Engineer: A histidine, set beside a proline in a loop, marks this site on a DUF2249 domain-containing protein from Campylobacterales.

The target sequence is: MGATSPSTCRKDENTLKDIEILKLDVRGLNHPEPLERSVQLMKQLHDTNCMHLHIHRYPQPLLMIAKRHGFRFEALENSKGEWHILFTKNQNLDLKAILQELGDV

The starting minibinder is: NETEAAADAVARYYNENPDSQDDDIFIRFISFFDDLSKRDMRRMIRLMKERANERALPYVRLFKAAYELQ

Analyst: The structures and binding changes are all computed predictions, with nothing measured in the lab. Every swap is in the binder, and each variant is compared with the best design so far.

Engineer: Does swapping Gln21 to Ser and Asp23 to Trp gain or lose affinity?

Analyst: It loses a great deal of predicted affinity. Gln21, in a loop, rests against target His31, while Asp23, in helix 2, forms a salt bridge with target Arg57 and touches Pro61. The variant has no reliable placement. Lost charge and added bulk are plausible causes, but neither swap can be singled out.

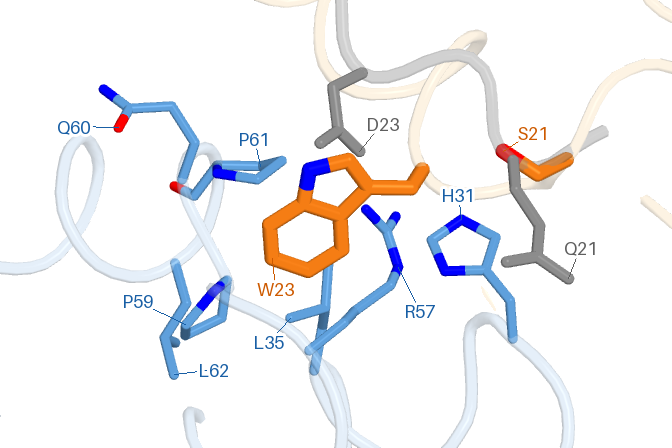
Gln21 to Ser and Asp23 to Trp are overlaid on the earlier pose, with old side chains gray, new ones orange, and target residues including His31 and Arg57 blue. Only one of the repeated predictions is pictured each time, with dashes for its possible hydrogen bonds; only those that persist from model to model count as bonds in the text.

Engineer: What's the likely effect of Ala65 to Ile?

Analyst: Likely a large loss in binding. Either side chain reaches from helix 4 to target Val39 and Gln40, though binder Glu68 stops packing against target Lys43. Isoleucine may fit awkwardly in this design, but the contacts don't explain so large a drop.

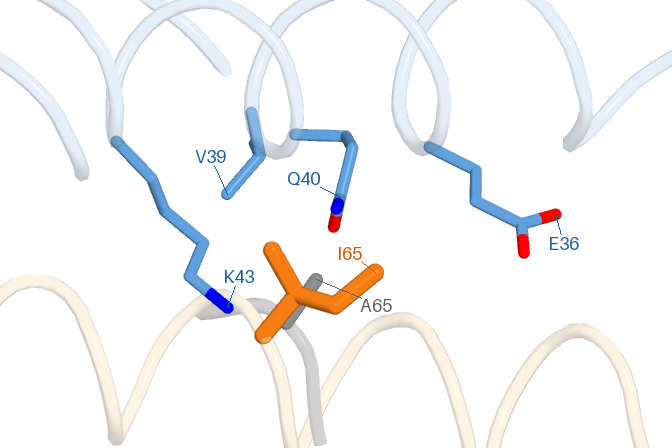
Ala65 to Ile is shown beside target Val39, Gln40 and Lys43.

Engineer: Suppose Ser31 to Tyr and Gln70 to Thr were present. Would this be a poorer binder?

Analyst: No, it is predicted to be about as good. Ser31's hydrogen bond to target Arg68 gives way to a tyrosine grazing Met64, and the binder's last residue still meets target His69. That hydrogen bond seems dispensable. The starting design stays.

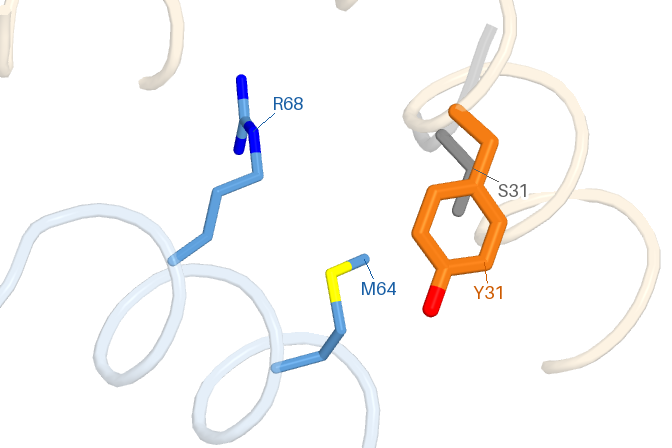
Ser31 to Tyr is shown near target Met64 and Arg68.

Engineer: Is Phe26 to Leu a gain, a loss or neutral?

Analyst: A large predicted gain, making this the best design so far. Phenylalanine in helix 2 lies against target Pro61 and Ile65, whereas leucine meets His31 and Pro61. Binder Gln21 also gains contact with target Asn30 and hydrogen bonds to His31 and Arg57. The smaller hydrophobic side chain may let the neighboring loop settle closer.

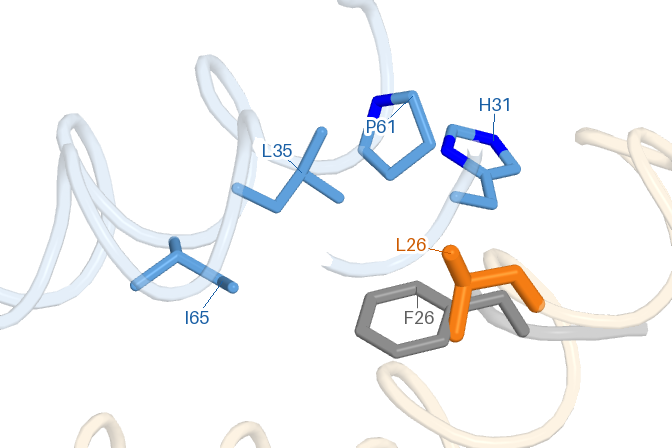
Phe26 to Leu is shown among target His31, Pro61 and Ile65.

Engineer: Would Leu26 to Ser be a gain or a loss?

Analyst: A predicted loss, so leucine stays. Serine keeps target Pro61 but loses His31, and binder Gln21's new contacts disappear. A small polar side chain probably underfills this spot.

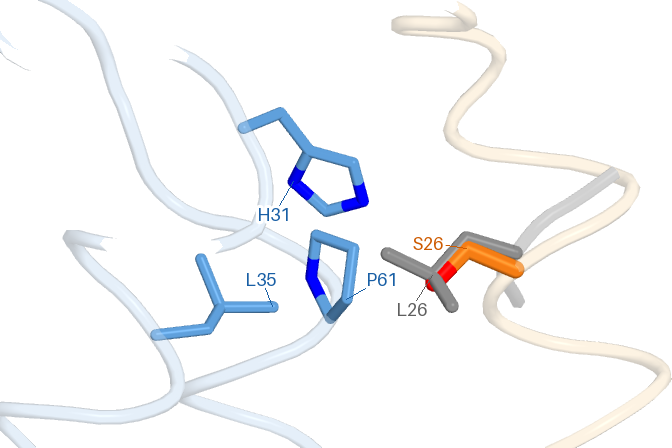
Leu26 to Ser is shown beside target His31 and Pro61.

Engineer: Does Ala66 to Ser with Leu69 to Arg gain or lose affinity?

Analyst: It loses heavily in the prediction. In helix 4, Ala66 touches target Ile65, and Leu69 nestles among target Val39, Met42, Lys43, His69 and Phe71. No dependable pose emerges afterward. This largely hydrophobic patch probably suits polar replacements poorly, though their effects aren't separated.

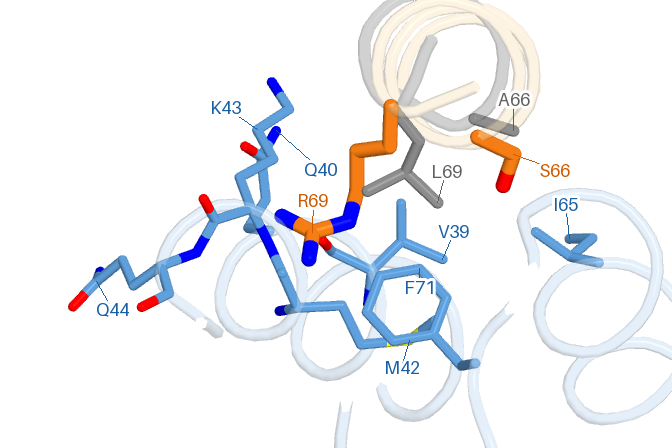
Ala66 to Ser and Leu69 to Arg are overlaid on the earlier pose near target Val39, Met42 and Ile65.

Engineer: What's the likely effect of Gln21 to Glu with Asp34 to Leu?

Analyst: Likely a gain, and both carry forward. Glu21 stays against target His31 and trades glutamine's hydrogen bonds for a salt bridge with Arg57. Leu34, in helix 2, gives up aspartate's salt bridge to target Arg68 but lies against Arg68 and His69, while binder Asp35 takes over the charge pairing. Either swap, or both, could be responsible.

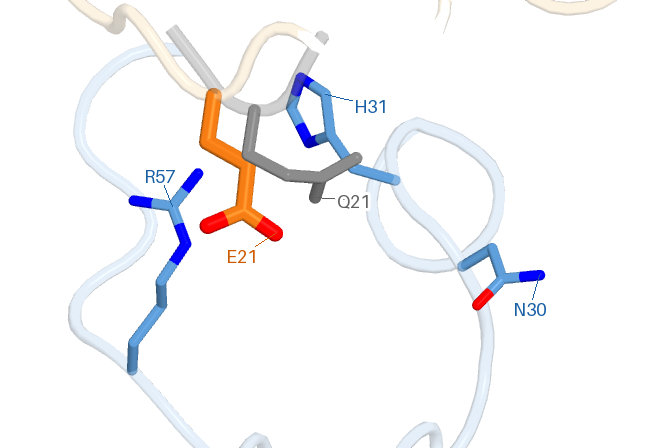
Gln21 to Glu is shown with target Asn30, His31 and Arg57.

Engineer: Suppose Ala65 to Val were present. Would binding suffer?

Analyst: No, it is expected to stay about the same. Valine keeps target Val39 and touches Glu36 instead of Gln40, apparently an even trade. Alanine stays.

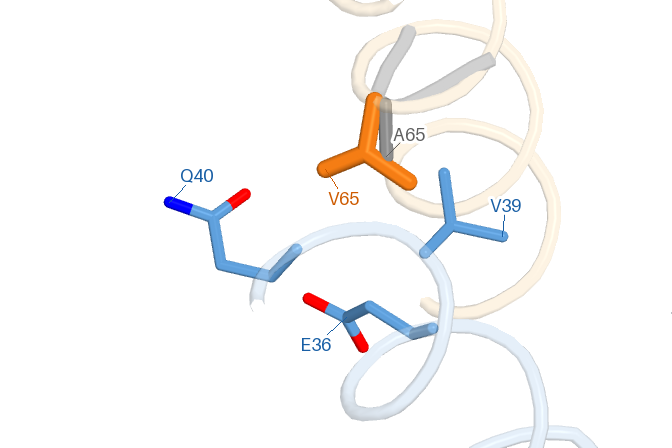
Ala65 to Val is shown beside target Glu36, Val39 and Gln40.

Engineer: How would you label Ile30 to Val: gain, loss or neutral?

Analyst: Neutral, as modelled. The shorter side chain in helix 2 keeps target Ile65 but loses Met64. New hydrogen bonds from binder Glu21 and Asp23 to target His31 may compensate. Isoleucine is retained.

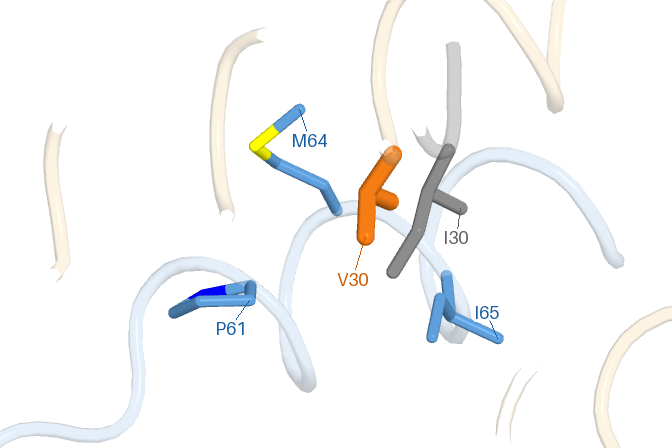
Ile30 to Val is shown near target Met64 and Ile65.

Engineer: Would Leu69 to Lys be a gain or a loss?

Analyst: A large predicted loss. Lysine still reaches target His69 and Phe71, but leaves Val39, Met42 and Lys43. A positive charge probably fits badly in a hydrophobic patch bordered by another lysine.

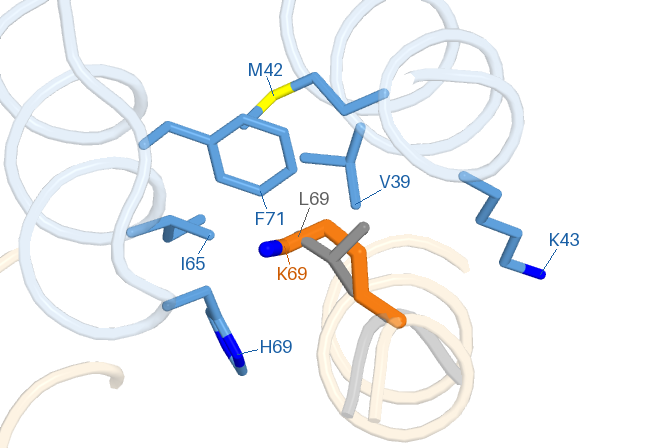
Leu69 to Lys is shown among target Val39, Met42, Lys43 and Phe71.

Engineer: Does Ala65 to Leu gain or lose affinity?

Analyst: Neither; predicted affinity is conserved, and alanine stays. Leucine adds target Glu36 to alanine's contacts with Val39 and Gln40. Since leucine and valine are tolerated, neither bulk nor branching alone explains the isoleucine result, which comes from a different parent design.

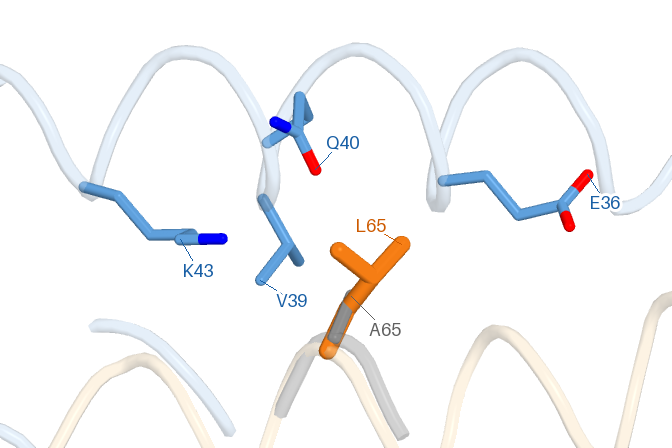
Ala65 to Leu is shown with target Glu36, Val39 and Gln40.

Engineer: What's the likely effect of Glu21 to Tyr?

Analyst: Likely no real change. The salt bridge to target Arg57 goes, but tyrosine lies against His31 and Arg57, and its backbone hydrogen-bonds to that arginine. These contacts may substitute for charge pairing. Glutamate remains.

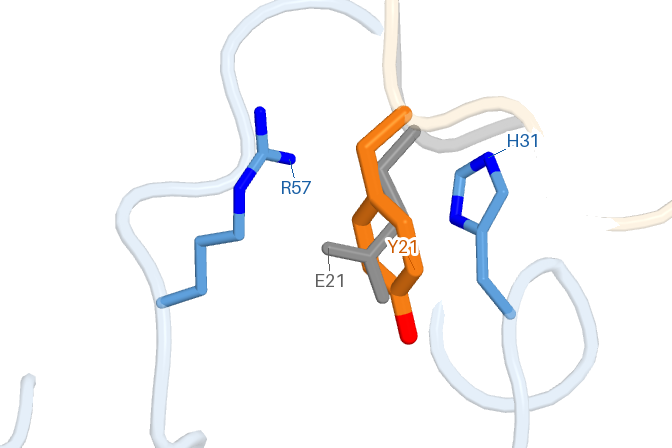
Glu21 to Tyr is shown beside target His31 and Arg57.

Engineer: Suppose Tyr59 to Val were present. Would the binder be poorer?

Analyst: No, about as good in the prediction. This helix 4 position loses target His31 but keeps Pro32, suggesting that the ring adds little. The swap isn't carried forward.

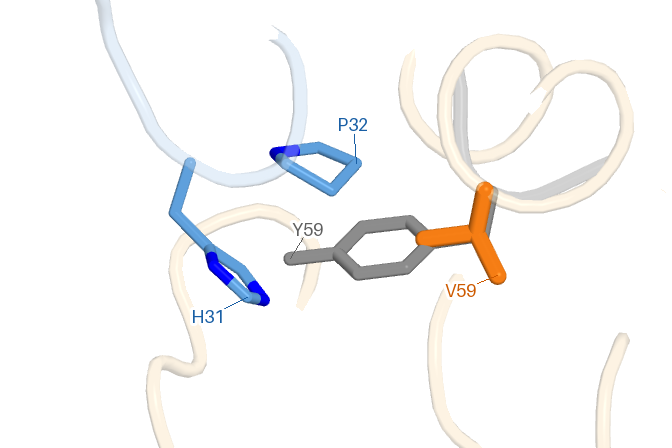
Tyr59 to Val is shown near target His31 and Pro32.

Engineer: Is Arg61 to His with Leu62 to Lys a gain, a loss or neutral?

Analyst: A large computed loss. In helix 4, Arg61 forms a salt bridge with target Glu36, and Leu62 covers target Leu35 and Glu36. The variant can't be placed with confidence. Putting a charge against that target leucine may be costly, but the swaps come together.

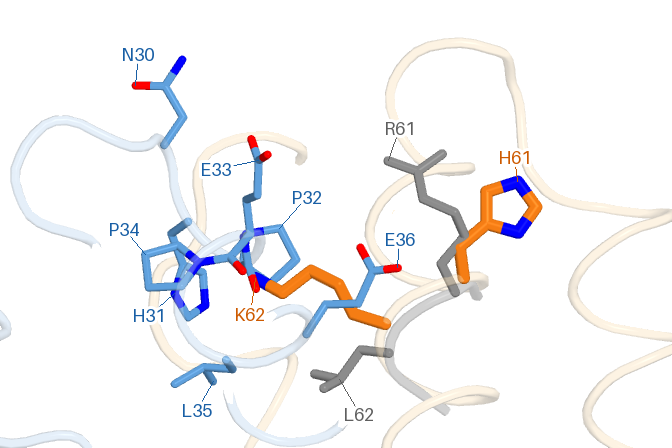
Arg61 to His and Leu62 to Lys are overlaid on the earlier pose near target Leu35 and Glu36.

Engineer: Would Leu26 to Lys with Ala66 to Lys be a gain or a loss?

Analyst: A large loss, as modelled. Leu26 touches target Pro61, whereas Lys26 finds no stable partner. Ala66 only grazes target Val39 and His69, while Lys66 settles against His69, and the binder shifts. Charges near hydrophobic surface may be the problem at either position.

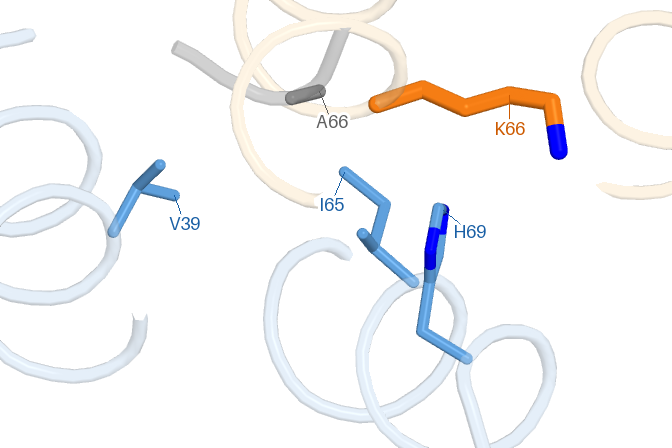
Ala66 to Lys is shown with target Val39, Ile65 and His69.

Engineer: Does Arg61 to Asn with Ala66 to Ile gain or lose affinity?

Analyst: Neither; computed affinity holds. Asn61 loses the salt bridge and scarcely reaches target Glu36, while Ile66 makes fuller contact than alanine, against target Val39 and Ile65. The effects may cancel, or both may be small. Neither swap is kept.

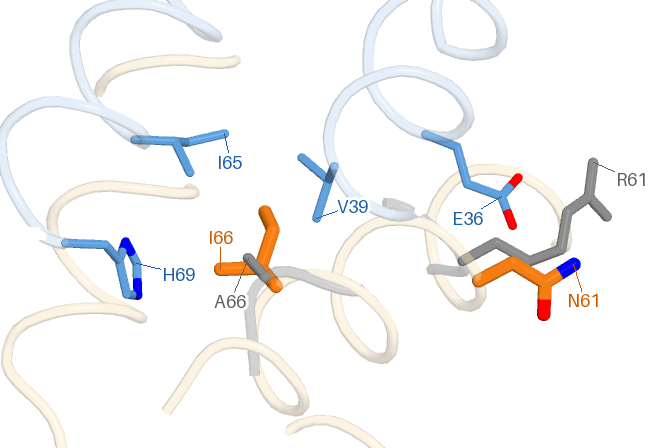
Arg61 to Asn and Ala66 to Ile are shown near target Glu36, Val39 and Ile65.

Engineer: What's the likely effect of Pro58 to Lys with Ala65 to Val?

Analyst: Likely no real change, so neither carries forward. Lysine in helix 4 meets target Pro32 as proline does, perhaps through its hydrocarbon stem. Valine again trades target Gln40 for Glu36.

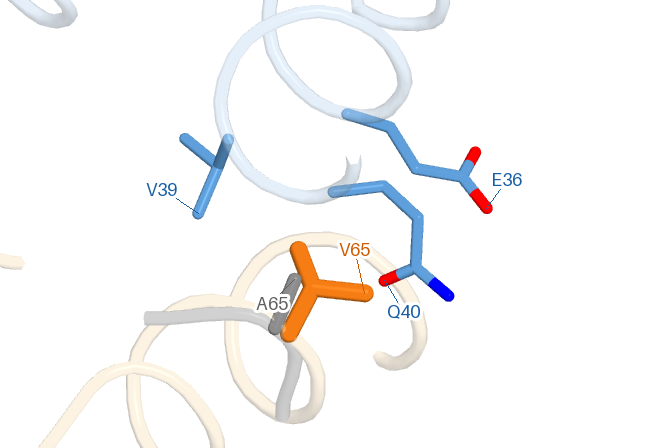
Ala65 to Val is shown among target Glu36, Val39 and Gln40.

Engineer: Which design is best overall?

Analyst: The one combining Phe26 to Leu, Gln21 to Glu and Asp34 to Leu. It has a confidently modelled interface and is predicted to bind far better than the start.

Its sequence is: NETEAAADAVARYYNENPDSEDDDILIRFISFFLDLSKRDMRRMIRLMKERANERALPYVRLFKAAYELQ

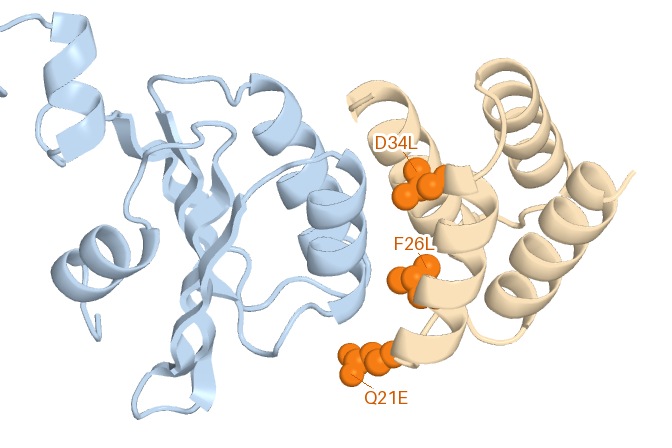
The final complex shows the target in pale blue and the binder in pale orange, with side chains changed from the start as orange spheres.

Engineer: So what does this target want from a binder?

Analyst: The predictions favor hydrophobic contacts from two helices, flanked by salt bridges. The clearest preferences are leucine at binder position 26, beside target Pro61, over phenylalanine or serine, and leucine over lysine at 69, against target Val39, Met42 and Phe71. Binder Ile27, Ile30 and Leu62 extend that surface, and valine also serves at 30.

Binder Glu21 and Asp23 pair with target Arg57, although tyrosine also works at 21, and binder Leu34 and Asp35 meet target Arg68. The case for Asp23, Leu34 and Leu62 rests on paired swaps, and that for Ile27 and Asp35 on contacts alone.

Binder positions 31, 58, 59 and 70 appear more forgiving. Alanine suffices at 65 and 66, with isoleucine a risk at 65. Above all, the predictions favor keeping charged side chains away from the hydrophobic face around binder positions 26, 62, 66 and 69.